The target is a DUF1508 domain-containing protein from Oceanospirillales.

Target sequence: MPFTFEISPAEQGLQHFRLLDGQGNTLILGGEYETKELTESVIQKVRVGSMMSQFIAKCATPDGGMFFVIKDESGTVLAKSELFENEMDFNNTLHKVRESACIAQISYS

Starting nanobody, numbered sequentially along the chain: QVQLVESGGALVQPGGSLRLSCAASGFAISFYSPRWYRQAPGKEREWVAGMSVVTDRISYEDSVKGRFTISRDDARNTVYLQMNSLKPEDTAVYYCNVYGSKEYWGQGTQVTVSS

Computed backbone of the complex, before any changes:
């Protein structure tokens, strides 16, 4: 099953997105935006940023957890992964996102 | 075992204030977008306030804007809803919700504003 950026209604007429794998698991979360068009434009930045290491920050928590974020040119966080407790799961998810986000289709729910 | 537990619901007079708490256990709340919903008798559950974990955007339903404040304390793994200038129409069960890689709901806490 292909990876998908799912745009769905948030509250107050806002829209949000997430990147889903082929099983429907959330790989990264996006923010909330006023329109579908704005949400789509942020997704395009995430697609581009996922291919470029300077827009990806790998982060650790004091407890040894790991996560990553995708940023724009100004350093604004556009998308955030879940918290990983082991390096294997972290590396596997990051690699999947970097390989697949750039070609993931947008779906509306 | 993941849990969200709301507390702080009470009976208050119109114009009064309450602070609701939502304590998370079994996961780090700092990786989820917290939200508050409420359900009045005979009505559908409605969204009240939310905060994005990605952008830190905070948003409120129009009828509570300026009166309610959502916040979180990551060190205590807790989300709050400060409710000021309470009105009888704020009477409802208030539910904590978090959205992220998964979605979790609390059990609700009753807020009653008597006129």
């Amino acid at each position: 099953m292909p990876f998908t950026f799912e745009i769905s209604p948030a509250e107050q007429g806002l829209q949000h997105f997430r990147l889903l794998d082929g099983q429907g698991n959330t790989l990264i979360l996006g923010g909330e935006y006023e329109t579908k068009e704005l949400t789509e434009s942020v997704i395009q930045k995430v697609r581009v940023g996922s291919m470029m290491s300077q827009f990806i920050a790998k982060c650790a928590t004091p407890d040894g957890g790991m996560f990553f974020v995708i940023k724009d040119e100004s350093g604004t966080v556009l998308a955030k992964s879940e918290l990983f407790e082991n390096e294997m799961d972290f590396n596997n998810t990051l690699h999947k996102v970097r390989e697949s986000a750039c070609i993931a289709q947008i779906s509306y729910s | 075992q993941v849990q969200l537990v709301e507390s702080g619901g009470a009976l208050v007079q119109p114009g009064g204030s309450l602070r609701l708490s939502c304590a998370a256990s079994g996961f780090a709340i700092s990786f989820y977008s917290p939200r508050w919903y409420r359900q009045a008798p005979g009505k559908e559950r409605e969204w009240v306030a939310g905060m994005s974990v990605v952008t830190d955007r905070i948003s409120y339903e129009d009828s509570v804007k300026g009166r309610f404040t959502i916040s979180r304390d990551d060190a205590r793994n807790t989300v709050y809803l400060q409710m000021n200038s309470l009105k009888p129409e704020d009477t409802a069960v208030y539910y904590c919700n978090v959205y992220g890689s998964k979605e979790y709901w609390g059990q609700g806490t009753q807020v009653t504003v008597s006129s």

All structures and outcomes here were computed rather than measured, and real binding may differ.

Against the starting design, the candidate carrying G100S and S101G lost heavily on predicted affinity. In the binder's CDR3, Gly100 had grazed the target's Arg18, Thr26 and Leu29, while Ser101 had rested on Glu82. The variant could not be placed reliably, so the contacts offered no explanation.

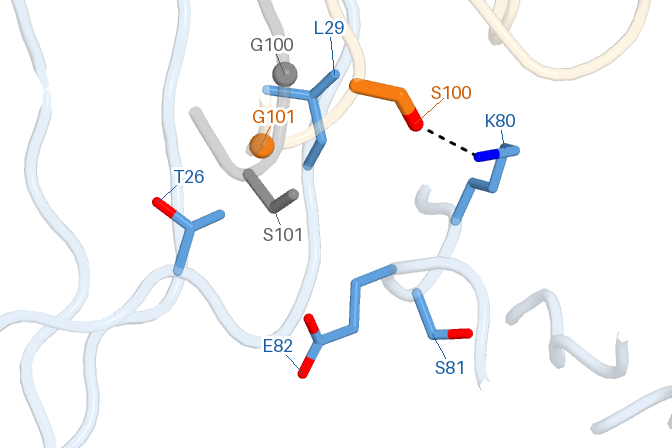
G100S and S101G near target Thr26, Leu29 and Glu82, with old side chains gray, new ones orange and target residues blue. These views use one predicted model apiece and draw its polar contacts as dashes; the text follows the consensus of the predictions, so the two can differ.

Relative to the current lead, still the starting design, S59M with S101D was predicted to bind worse. In CDR2, Met59 reached the target's Leu14, but binder Arg57 lost its packing there and binder Tyr60 lost a backbone hydrogen bond to Gln12. Asp101 also put a negative charge beside the target's Glu82, a likely source of repulsion.

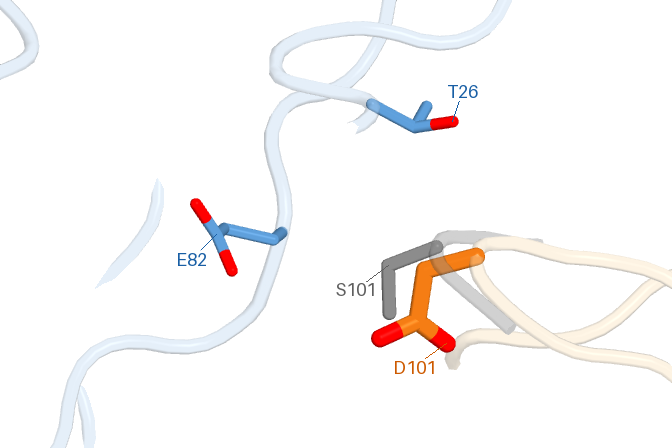
S101D with target Thr26 and Glu82.

In silico, R57T with Y99E sharply lowered affinity. Arg57 had lain against the target's Leu14 and formed a salt bridge with Glu34, whereas the short, neutral threonine held no lasting contact. In CDR3, Glu99 paired with the target's Arg18 but gave up tyrosine's packing on His16 and Leu29.

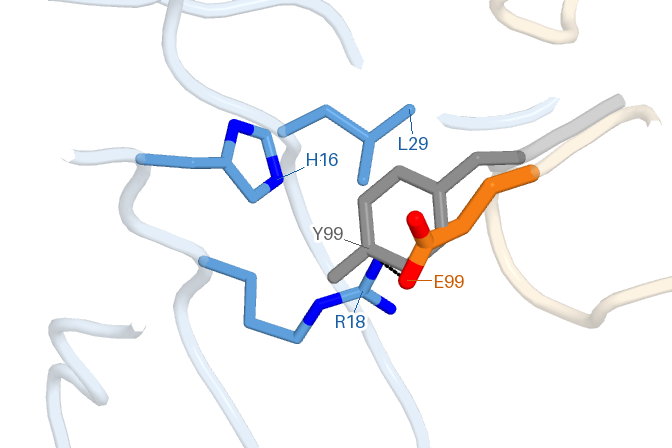
Y99E with target His16, Arg18 and Leu29.

The predicted effect of S52R with S101R was to weaken binding greatly. Ser52 in CDR2 had just brushed the target's Gly31, and Ser101 had sat against Glu82. Two long, charged side chains replaced small ones, but without a dependable pose neither could be singled out.

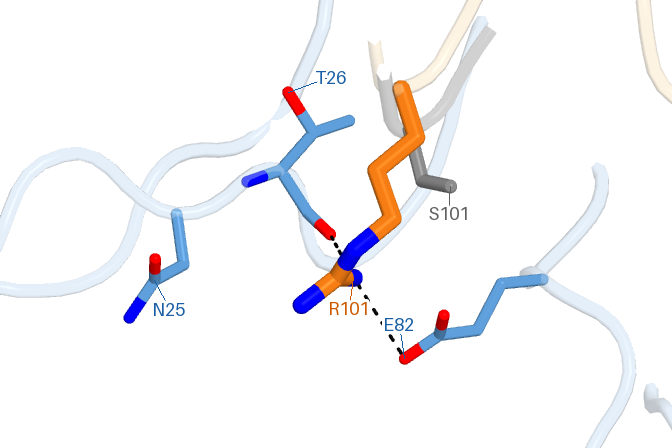
S101R with target Asn25, Thr26 and Glu82.

Introducing F31W and V54F lowered modelled affinity steeply. Phe31 in CDR1 had nestled against the target's Phe67, Lys80, Glu82 and Leu83, and Val54 in CDR2 against Leu29, Gly30, Val77, Leu78 and Ala79. Larger side chains may have overcrowded either patch, though the new pose was too uncertain to tell.

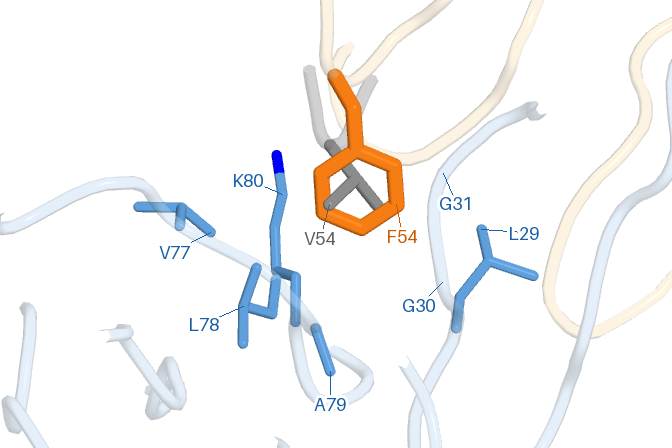
V54F with target Leu29, Gly30 and Val77 through Lys80.

Against the current lead, the candidate with Y99E alone lost on predicted affinity. Glu99 again formed a salt bridge with the target's Arg18, which also hydrogen-bonded to the backbone of binder Gly100. These gains apparently did not repay the lost aromatic packing on His16 and Leu29. The drop was smaller than with R57T included, suggesting that Arg57 mattered too.

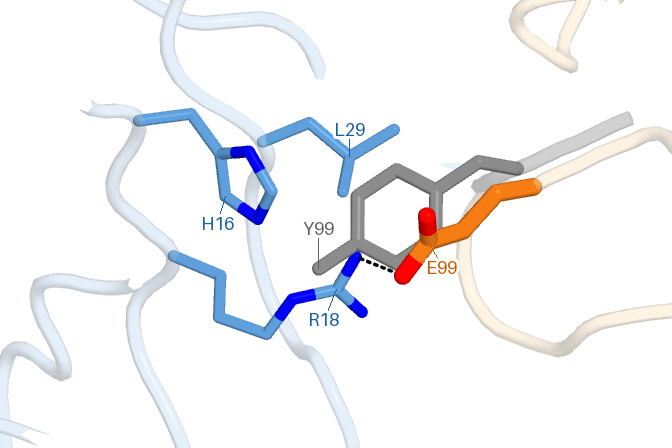
Y99E with target His16, Arg18 and Leu29.

Relative to the current lead, V54G with Y99R was expected to bind far worse. Glycine removed the side chain that had filled the hydrophobic patch around the target's Leu29 and Val77, and arginine put a positive charge at a position near its Arg18. Either could have hurt, but no trustworthy pose emerged.

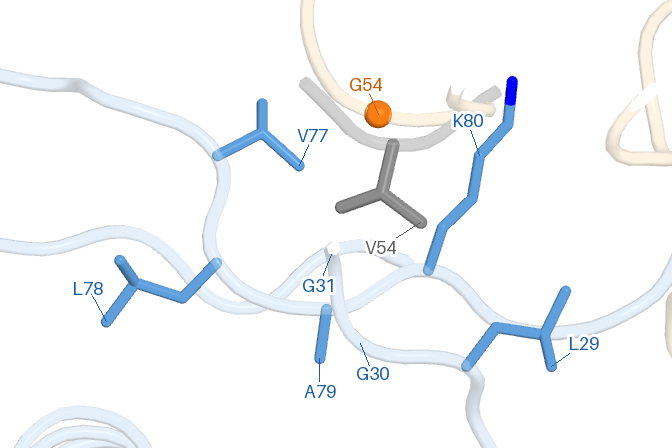
V54G laid onto the earlier design's pose, with target Leu29, Val77, Leu78 and Ala79.

In silico, F31M with S101A left affinity about the same. Met31 kept phenylalanine's contacts with the target's Phe67, Lys80 and Leu83, though not Glu82, and Ala101 only skimmed Thr26 and Glu82. A backbone hydrogen bond to Lys80 passed from binder Ser30 to Val53. Flexible, hydrophobic methionine seemed an adequate substitute, but neither mutation was kept.

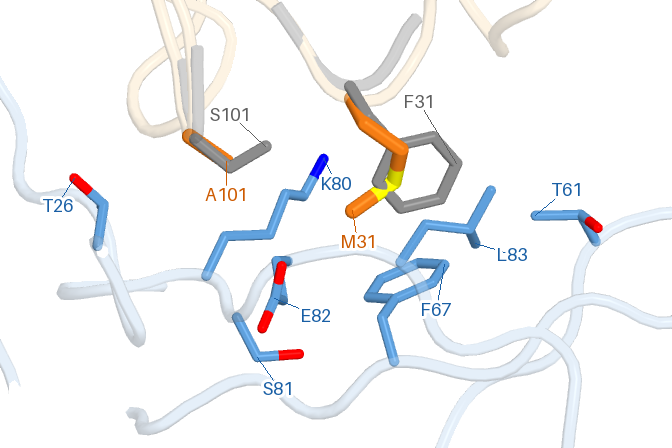
F31M and S101A with target Thr26, Phe67, Lys80, Glu82 and Leu83.

The computed effect of V54N with G100L was to weaken binding markedly. Asparagine brought a polar amide to valine's largely nonpolar patch, and leucine added bulk where glycine had lain close to the target's Arg18, Thr26 and Leu29. Both were plausible liabilities, unconfirmed because the binder found no convincing placement.

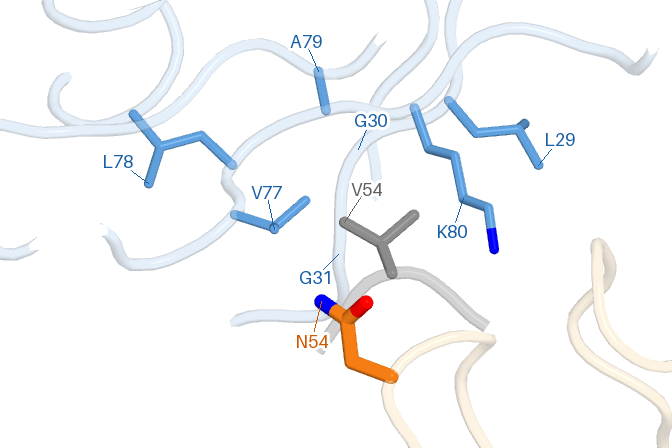
V54N laid onto the earlier design's pose, with target Leu29, Val77, Leu78 and Ala79.

Introducing V53E and Y99Q greatly lowered predicted affinity. Val53 in CDR2 had lightly touched the target's Leu29 and Lys80, and Tyr99 had covered His16 and Leu29. Both mutations made the surface facing Leu29 more polar, a possible cause that the unresolved pose could not confirm.

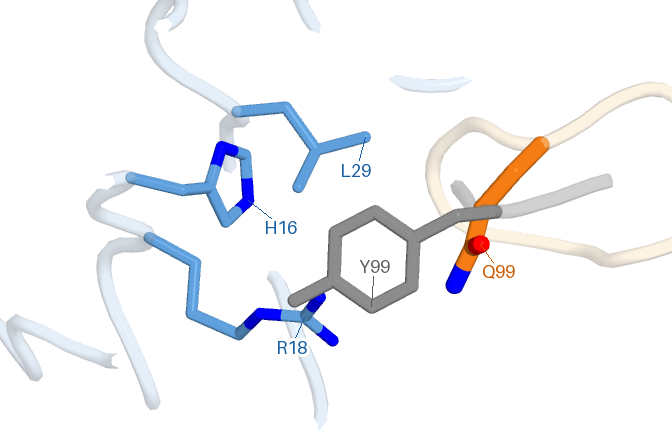
Y99Q with target His16, Arg18 and Leu29.

Against the current lead, the S52N and D56L variant won on predicted affinity and was carried forward. Where serine had only grazed the target's Gly31, Asn52 hydrogen-bonded to the backbone of Gly30 and packed against Gly31 and Glu32. Glycines leave a strand's backbone accessible, which suits an amide. Binder position 56 made no stable contact before or after, so the contacts pointed to Asn52, although it was not tested alone.

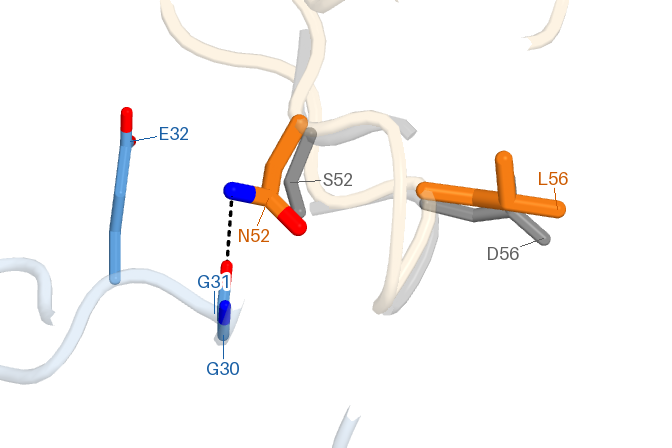
S52N and D56L with target Gly30, Gly31 and Glu32.

Relative to this new lead, N52S with T55L was predicted to bind worse. Ser52 hydrogen-bonded to the target's Glu32 but gave up the bond to Gly30. In CDR2, Leu55 lay along Gly31, Glu32 and Tyr33, where threonine had made only light contact. Despite some gains elsewhere, binder Arg57 lost both Leu14 and Glu34, and Val54 left Ala79, so the loop may have been less well seated.

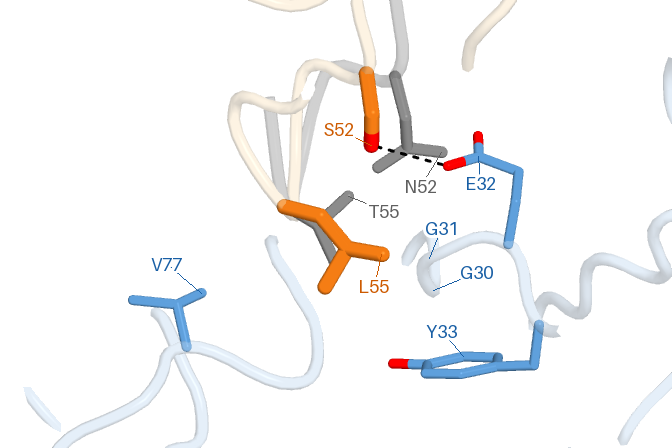
T55L and N52S with target Gly30 through Tyr33 and Val77.

In silico, F31L with Y99F lowered affinity by a wide margin. Leucine removed the ring facing the target's Phe67, and phenylalanine removed only the hydroxyl from Tyr99, which in this lead packed on the target's His16 alone. The pose became unreliable, leaving so large a loss from such conservative mutations unexplained.

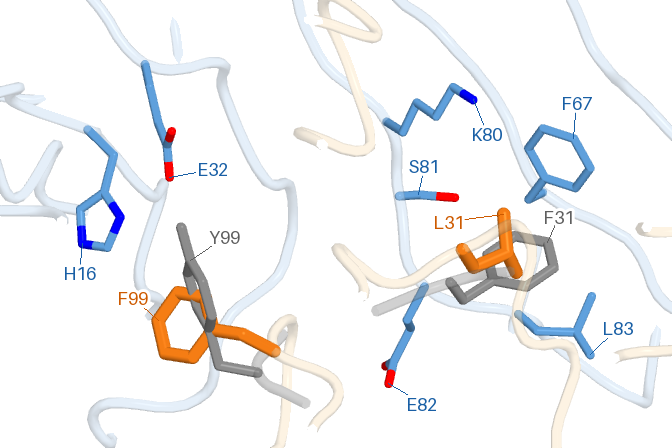
F31L and Y99F with target His16, Phe67, Lys80 and Leu83.

The predicted effect of S30A with R57S was to weaken binding. Ala30 in CDR1 no longer made the backbone hydrogen bond to the target's Lys80, and Ser57 reached neither Leu14 nor Glu34. Binder Asn52 also lost its bond to Gly30. As with threonine earlier, a short side chain seemed unable to do arginine's job.

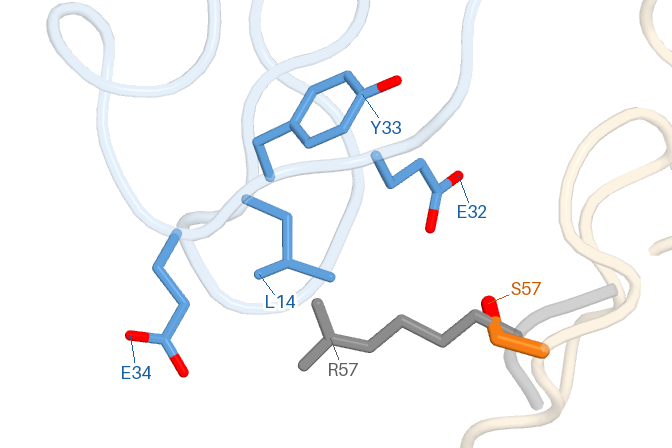
R57S with target Leu14, Glu32, Tyr33 and Glu34.

Introducing Y99W and S101R raised modelled affinity, and both joined the current lead. Tryptophan's broader ring spanned the target's His16, Arg18 and Leu29, where tyrosine had covered only His16. Arg101 turned serine's glancing contacts into packing on Thr26 and a salt bridge with Glu82, while binder Val53 settled against Leu29. Either mutation could have contributed, and the earlier loss with S52R and S101R evidently did not rule out Arg101.

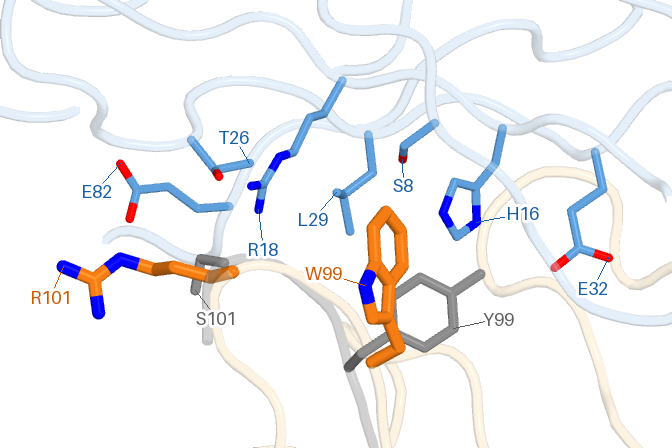
Y99W and S101R with target His16, Arg18, Thr26, Leu29 and Glu82.

Against the current lead, the W99H candidate lost on predicted affinity. The smaller, more polar histidine scarcely met the target's His16 and no longer packed on Arg18 or Leu29. This single mutation supported the inference that broad coverage made tryptophan useful here.

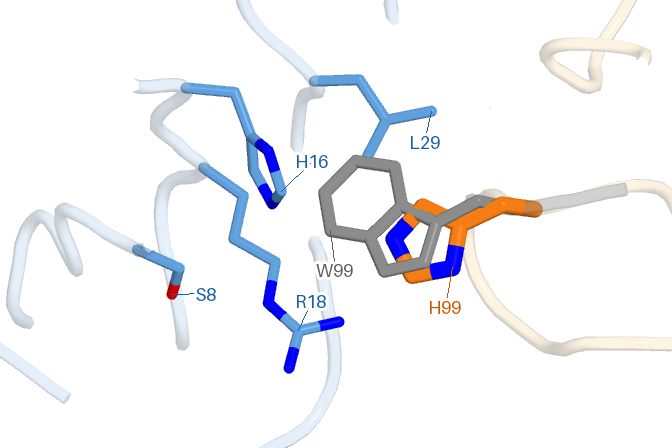
W99H with target Ser8, His16, Arg18 and Leu29.

Relative to the current lead, S30G with F31Y was expected to bind much worse. Gly30 in the binder lost the backbone hydrogen bond to the target's Lys80. Tyr31 kept Phe67, Lys80 and Leu83 but not Glu82, and binder Val53 slipped off Leu29. A looser loop or a poorly accommodated hydroxyl might have been responsible, but the contacts changed too little to explain the size of the drop.

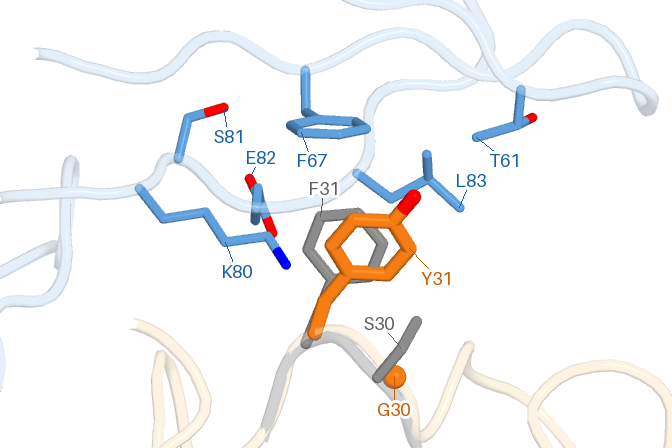
F31Y and S30G with target Phe67, Lys80, Glu82 and Leu83.

In silico, T55N raised affinity, and it was kept. Threonine had only brushed the target's Gly31, Tyr33 and Val77, whereas Asn55 packed on Gly31 and hydrogen-bonded to the backbone of Glu32. Binder Val54 also gained contact with Gly31. The amide probably helped by gripping the same strand as Asn52.

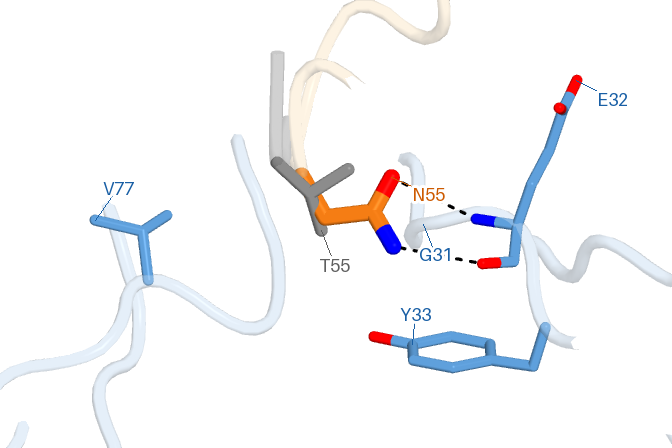
T55N with target Gly31, Glu32, Tyr33 and Val77.

The best design carried S52N, T55N, D56L, Y99W and S101R, and was predicted to bind far better than the start, with a confidently modelled interface.

Final sequence: QVQLVESGGALVQPGGSLRLSCAASGFAISFYSPRWYRQAPGKEREWVAGMNVVNLRISYEDSVKGRFTISRDDARNTVYLQMNSLKPEDTAVYYCNVWGRKEYWGQGTQVTVSS

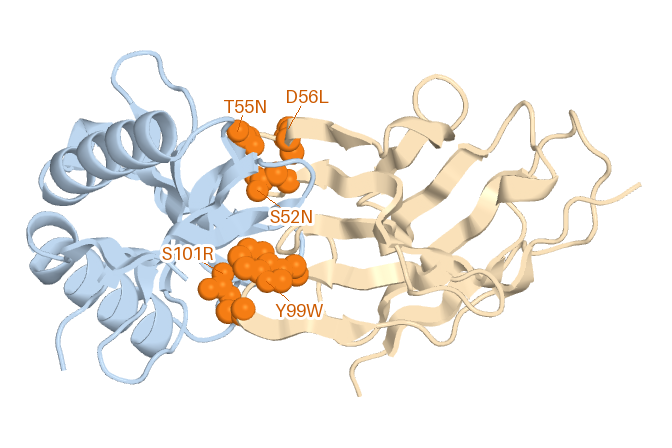
The final complex, with the target pale blue, the binder pale orange and side chains that differ from the start as orange spheres.

The predictions favored a binder whose CDR2 gripped the target's backbone at Gly30 and Glu32 through asparagines at 52 and 55, with compact, hydrophobic Val54 against Leu29 and Val77 through Ala79. Long, positive Arg57 served the target's Leu14 and Glu34. In CDR3 they favored a broad aromatic at 99, across His16, Arg18 and Leu29, together with arginine at 101 facing Glu82. In CDR1, Ser30 held the target's Lys80 through a backbone bond, and Phe31, or possibly methionine, covered Phe67 and Leu83. Framework residues Tyr37, Trp47, Tyr60 and Asp62, never varied, engaged the target's Glu11 and Gln12.

The clearest predicted liabilities were glutamate or histidine at 99 and a short side chain at 57. Aspartate at 101, replacements for Ser30, Val54 or Gly100, and tryptophan, leucine or tyrosine at 31 were also disfavored, but only in paired mutations, so those warnings are less certain.